# Reshaping a nanobody against a Pseudomonas protein

The target is a Pseudomonas protein annotated as containing a ketopantoate reductase C-terminal domain, and the sequence used may cover only part of it. The binding site is a helical surface that mixes hydrophobic, polar and charged side chains. All structures and outcomes here come from computer prediction, so real binding may differ.

Target sequence: MTQDIAGSQRHPPSNFAKTPIDEMGLPPHLLNELQVQLDKIHTDATHEMLVHDLIYAKGLLRGLEVGKVLPTSQCLNLLELIENAYVNRDAQLRHGTV

Starting nanobody: QVQLVESGGGLVQAGGSLRLSCAASGFTSRHYQMWWYRQAPGKEREWVAAIFSVTGSTWYADSVKGRFTISRDNAKNTVYLQMNSLKPEDTAVYYCNVIVPRSVTDTENYWGQGTQVTVSA

Numbering runs sequentially along each chain, without an antibody scheme. Initially, the binder's CDR1 loop meets target Ser73, Leu76, Asn77 and Glu83. CDR2 lies along the target helix from Glu80 to Asn88, and CDR3 reaches target Leu61, Arg62 and Glu65. Every change is made in the binder, and each mutant is compared with the template, meaning the best design so far.

## Val104Ser

How does the design fare with serine replacing this CDR3 valine?

Result: The mutant ranks lower. Val104 rests against target Leu61, Arg62 and Glu65, and its backbone hydrogen-bonds to Glu65. With serine, no reliable pose emerges. A small polar group probably cannot replace valine's hydrophobic contact.

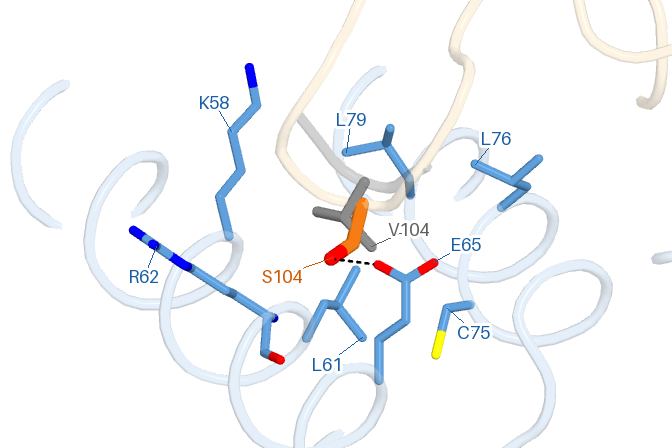
Val104Ser near target Leu61, Arg62 and Glu65, with the old side chain gray, the new one orange and target residues blue. Only one of the repeated predictions is pictured each time, with dashes for its possible hydrogen bonds; some don't hold up in repeat predictions, and the text doesn't count them.

## Thr105Arg

What does arginine do at the next CDR3 position?

Result: It ranks lower than threonine. Thr105 lies against target Arg62, whereas the mutant cannot be placed with confidence. Bringing two positive charges together is a plausible cause.

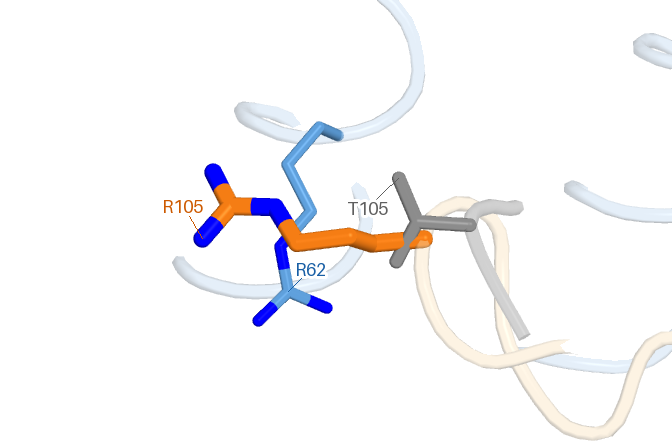
Thr105Arg beside target Arg62.

## Ser57Thr

Does an extra methyl group matter here in CDR2?

Result: The ranking is about the same. Serine and threonine both carry a hydroxyl and both hydrogen-bond to target Asn84, so the methyl seems to add little. The template keeps serine.

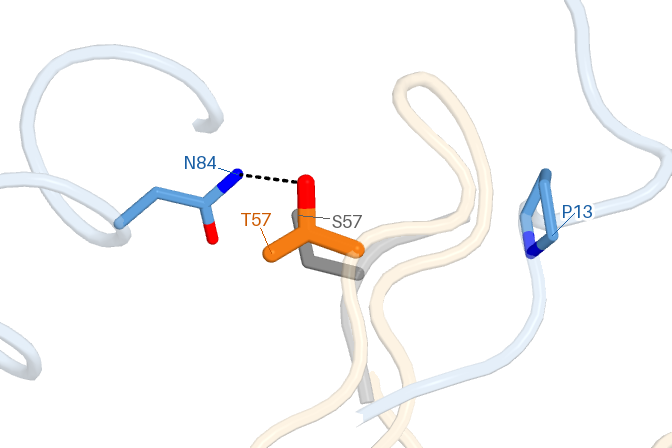
Ser57Thr with target Pro13 and Asn84.

## Gly56His

What follows when this CDR2 glycine becomes histidine?

Result: Mutant and template rank about level, and glycine stays. The pose shifts, but either residue only grazes target Glu80, so the ring finds no substantial new contact.

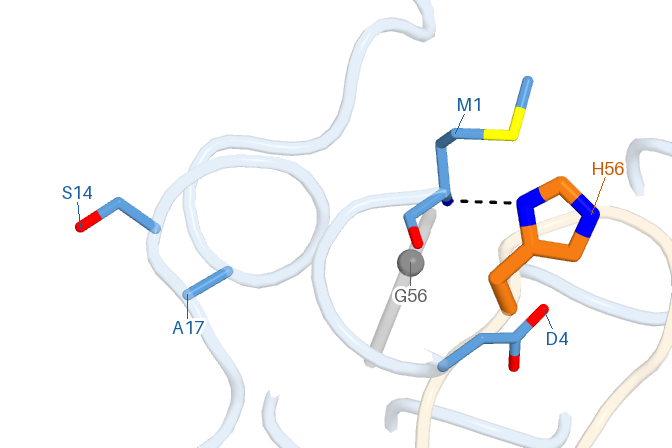
Gly56His with target Met1, Asp4, Ser14 and Ala17.

## Thr58Val

How does swapping a hydroxyl for a methyl affect this CDR2 position?

Result: It makes little difference to the ranking. Although the pose moves, neither residue keeps in contact with the target, which may explain the indifference. Threonine is retained.

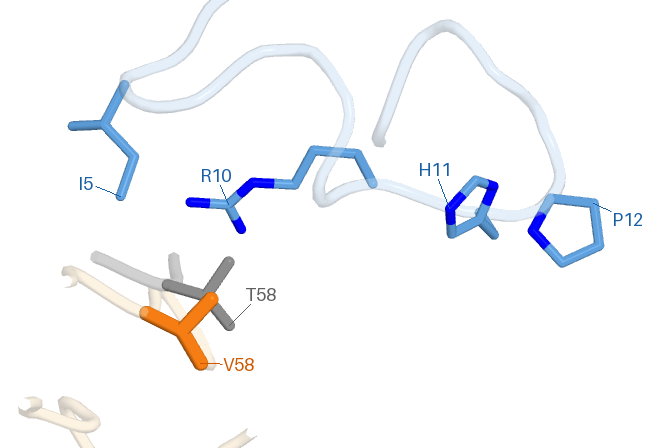
Thr58Val with target Ile5, Arg10, His11 and Pro12.

## Gly56Arg, Ser57Phe and Trp59Leu

How do these three CDR2 changes fare together?

Result: The mutant ranks higher and becomes the template. Phe57 trades serine's hydrogen bond to target Asn84 for packing against target Phe16, Asn84, Val87 and Asn88. Leu59 keeps only Val87 from tryptophan's contacts with that same Asn84 to Asn88 stretch, and Arg56, like glycine, just brushes target Glu80.

In the shifted pose, binder Thr55 also packs against target Asn84, while binder Phe52 leaves target Glu83. The aromatic cover of the helix seems to pass from position 59 to 57, but this mutant cannot assign credit to any one change.

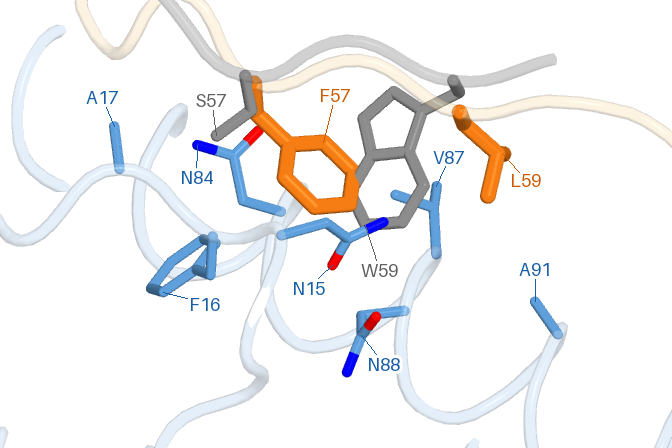
Ser57Phe and Trp59Leu near target Phe16, Asn84, Val87 and Asn88.

## Thr58Ala

What happens when position 58 is trimmed to alanine?

Result: The ranking holds about steady, and the template stands. The pose shifts and threonine's faint touch on target Asn15 disappears, apparently at little cost.

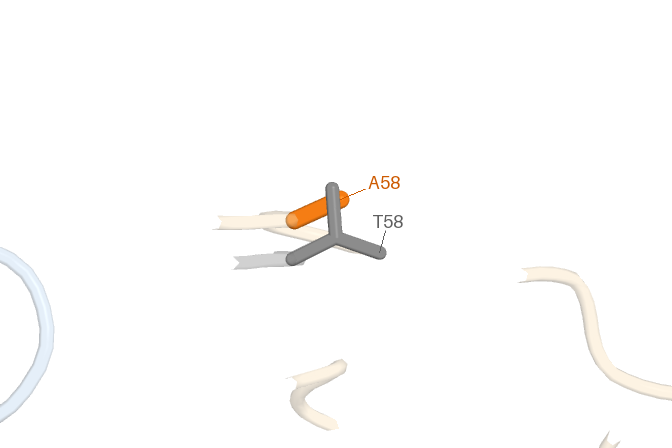
Thr58Ala, with no target residue close enough to draw.

## Phe57Asn

How does asparagine compare with phenylalanine at position 57?

Result: Asparagine ranks lower. It touches target Asn84 but gives up Phe16, Val87 and Asn88. As the pose shifts, binder Thr55 also loses a hydrogen bond to target Glu80 and its packing with Asn84. This single change suggests that the broad ring matters in the current template, perhaps also by steadying the loop.

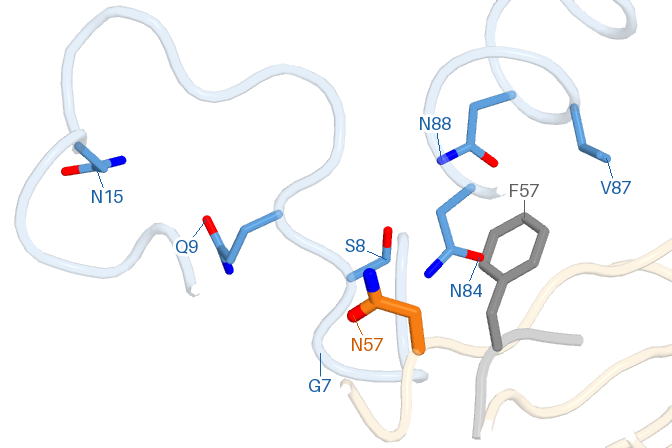
Phe57Asn near target Asn15, Asn84, Val87 and Asn88.

## Arg102Lys

Is lysine interchangeable with this CDR3 arginine?

Result: The two rank about equally, so arginine remains. Arg102 skims target Thr72 and Leu76, while lysine skims only Thr72 in a shifted pose. Another long, positive side chain seems to serve as well.

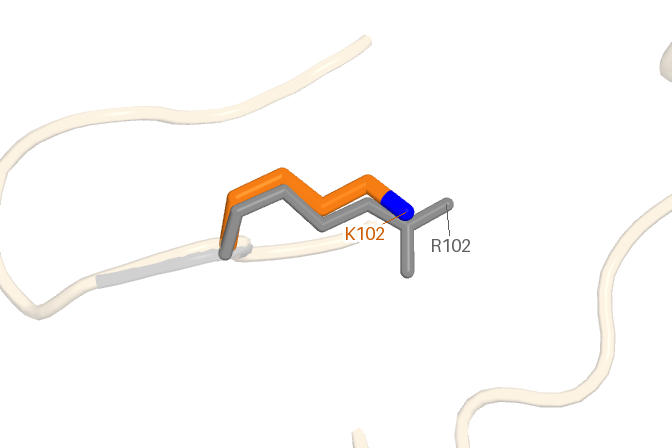
Arg102Lys, with no target residue within drawing range.

## Arg102Gly

What if that side chain is removed altogether?

Result: The design drops to a lower rank and has no dependable pose. Arginine's light contacts hardly account for this. Since lysine is tolerated, glycine may make CDR3 too flexible, or the positive charge may matter.

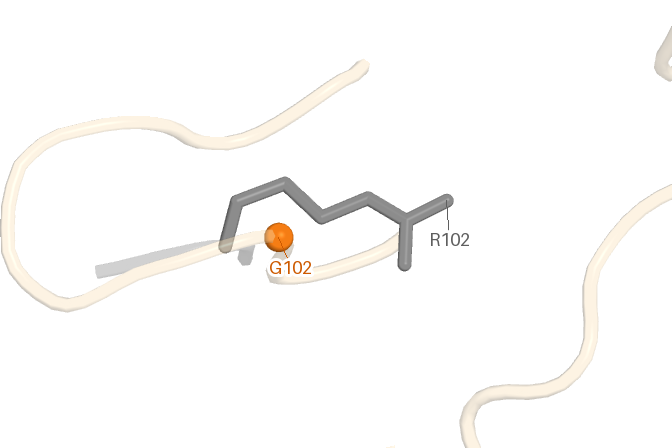
Arg102Gly laid onto the template's pose, with no target residue near enough to show.

## Tyr32Arg, Phe57Leu and Pro101Phe

What comes of one change in each CDR?

Result: The combination ranks lower. Arg32, like tyrosine, only grazes target Glu80. Phe101 adds target Leu79 to proline's contact with Leu76, and binder Trp47 and Val104 gain target Val87 and Cys75, respectively.

However, Leu57 keeps only target Asn84, and binder Thr55 loses its hydrogen bond and packing with that residue. The losses resemble those of Phe57Asn, making position 57 a suspect, though the three changes cannot be separated.

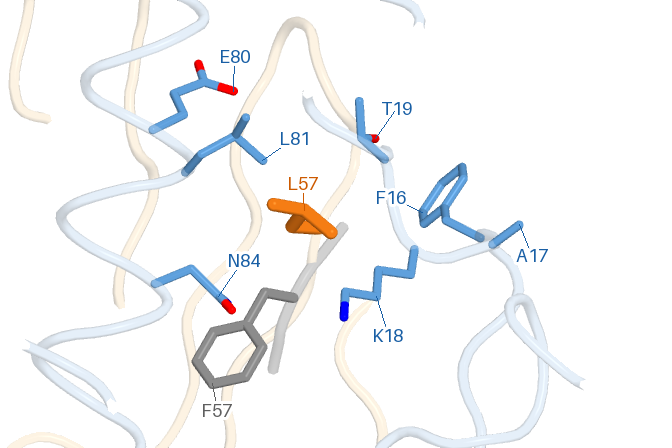
Phe57Leu near target Phe16, Glu80, Leu81 and Asn84.

## Val104Phe

How does a larger hydrophobic residue fare at position 104?

Result: This mutant ranks far lower. In the template, valine nestles among target Lys58, Leu61, Arg62 and Glu65, whereas phenylalanine yields no trustworthy pose. Taken with Val104Ser, this suggests a snug site that suits a compact hydrophobic group and has no room for a ring.

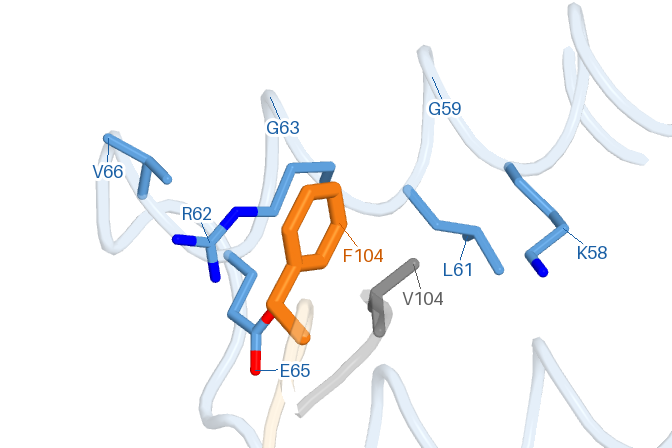
Val104Phe laid onto the template's pose, among target Lys58, Leu61, Arg62 and Glu65.

## Ser103Pro

What is the effect of proline at this CDR3 position?

Result: The mutant ranks lower. Serine lightly touches target Arg62, Glu65, Thr72 and Leu76, but proline meets target Ile55 in a different pose. Its constrained backbone may disturb the loop shape that presents binder Val104.

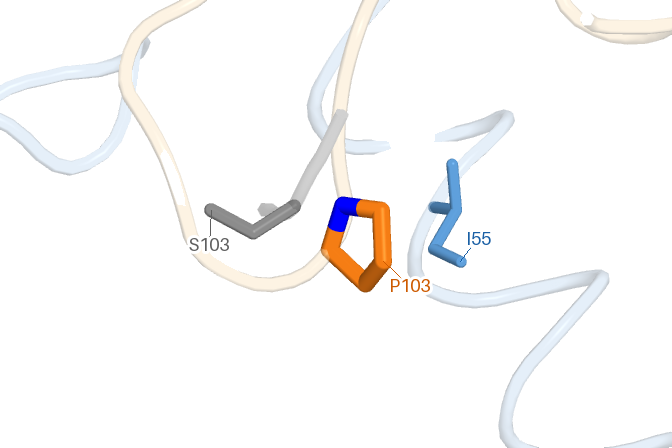
Ser103Pro near target Ile55, with the old binder laid onto the new pose.

## Ile99Arg

How does the design respond to arginine at the base of CDR3?

Result: It ranks higher, and Arg99 is carried forward. Neither residue makes lasting contact with the target, so direct contacts do not explain the gain. Elsewhere, the backbone of binder Ser53 gains a hydrogen bond to target Glu80, and binder Phe57 reaches target Pro12. An indirect effect on the loops, or attraction to the acidic helix, is possible.

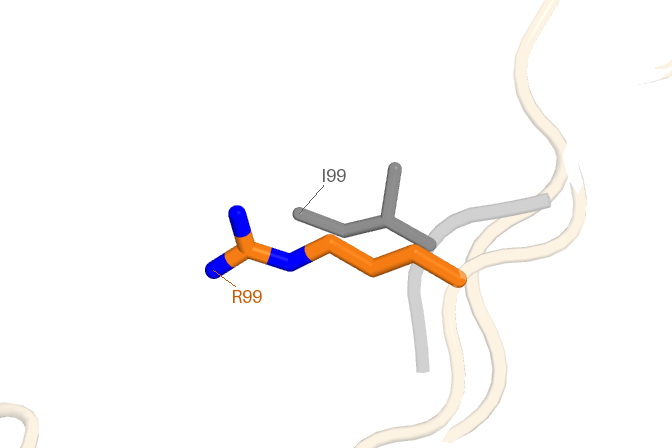
Ile99Arg, with no target residue close enough to appear.

## Phe52Ser

What does replacing this CDR2 ring with serine do?

Result: The design ranks far lower. Both residues touch target Glu80, but the pose shifts. Binder Gln33 loses its hydrogen bond to target Glu83, and binder Thr55 stops packing against target Glu80 and Asn84. Binder Trp47 gains target Val87, evidently without compensating. The ring probably supports the neighboring contacts.

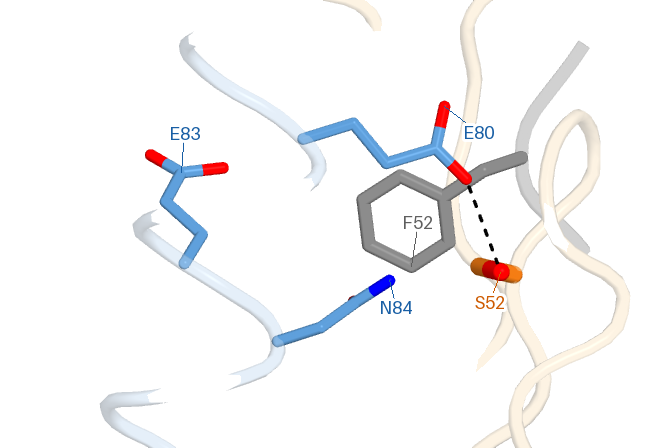
Phe52Ser with target Glu80, Glu83 and Asn84.

## Thr58Pro

How does proline fare at position 58?

Result: The rank is essentially unchanged, and threonine stays. Neither residue holds a target contact. In the shifted pose, binder Trp35 and Trp47 meet target Val87 and binder Phe52 meets target Glu83, a reminder that added contacts need not raise the rank.

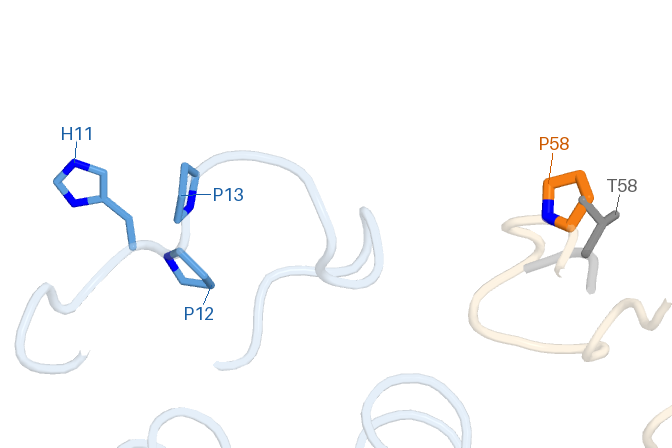
Thr58Pro with target His11, Pro12 and Pro13.

## Thr105Ser

Does losing a methyl group matter at position 105?

Result: The mutant ranks about level with the template, which is kept. Contact with target Arg62 becomes faint, and binder Phe57 loses target Pro12. Set beside Thr105Arg, this suggests that staying small and neutral matters more than close packing.

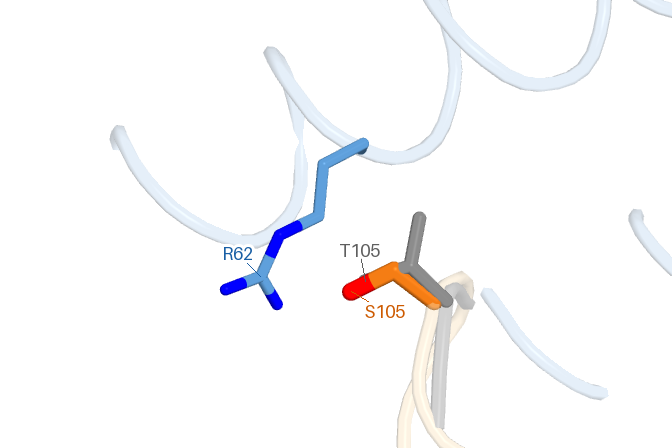
Thr105Ser beside target Arg62.

## Thr55Phe

What happens when this CDR2 threonine becomes phenylalanine?

Result: The mutant ranks higher and becomes the template. Threonine packs against and hydrogen-bonds to target Glu80 and Asn84. Phenylalanine gives up the side-chain bonds, keeps the backbone bond to Glu80, and lies against target Pro20, Asn77, Glu80 and Leu81.

The pose shifts, bringing binder Trp35 and Trp47 to target Val87 and binder Phe52 to target Glu83, while binder Phe57 leaves target Pro12. Those same gains come with Thr58Pro without raising the rank, so covering hydrophobic Pro20 and Leu81 is the likelier explanation.

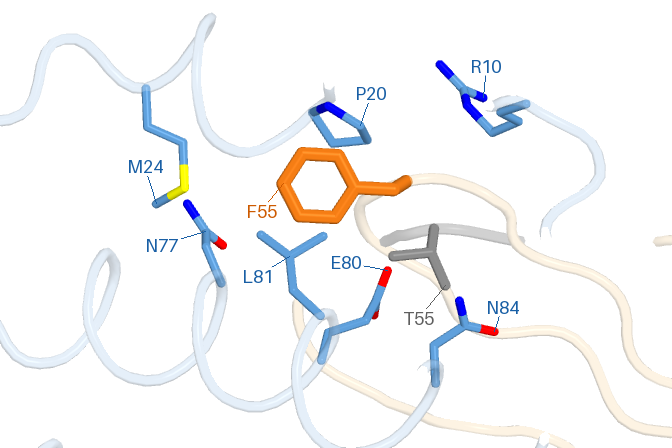
Thr55Phe near target Pro20, Asn77, Glu80, Leu81 and Asn84.

## The final design

The best design carries Thr55Phe, Gly56Arg, Ser57Phe, Trp59Leu and Ile99Arg. It ranks far higher than the start, and its interface is predicted with confidence.

Final nanobody: QVQLVESGGGLVQAGGSLRLSCAASGFTSRHYQMWWYRQAPGKEREWVAAIFSVFRFTLYADSVKGRFTISRDNAKNTVYLQMNSLKPEDTAVYYCNVRVPRSVTDTENYWGQGTQVTVSA

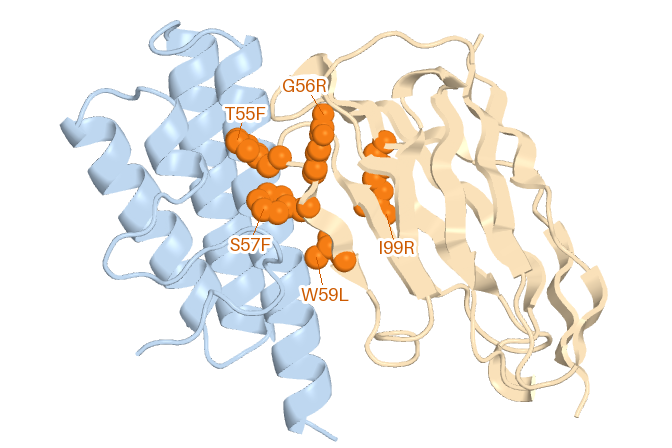
The final complex, with the target pale blue, the binder pale orange and side chains that differ from the start as orange spheres.

## What this target wants from a binder

The predictions favor aromatic side chains at binder positions 52, 55 and 57. In the final model they cover target Glu80, Leu81, Glu83 and Asn84, with Phe55 extending to Pro20 and Asn77. The backbone of binder residues 53 to 55 hydrogen-bonds to target Glu80, while binder Trp35, Trp47 and Leu59 gather around target Val87. Binder His31, Gln33 and Asp62 hydrogen-bond to target Asn77, Glu83 and His95, respectively, although their importance is untested.

In CDR3, the predictions favor compact, hydrophobic valine at 104, a small neutral residue at 105, and arginine or lysine at 102. Arginine is preferred to isoleucine at 99 for uncertain reasons. Positions 56 and 58 contribute little direct contact and appear tolerant.

The predictions argue against exchanging the rings at 52 or 57 for small polar residues, placing serine or phenylalanine at 104, or setting arginine at 105 beside target Arg62. Glycine at 102 and proline at 103 are also disfavored, possibly because they alter how CDR3 holds its shape.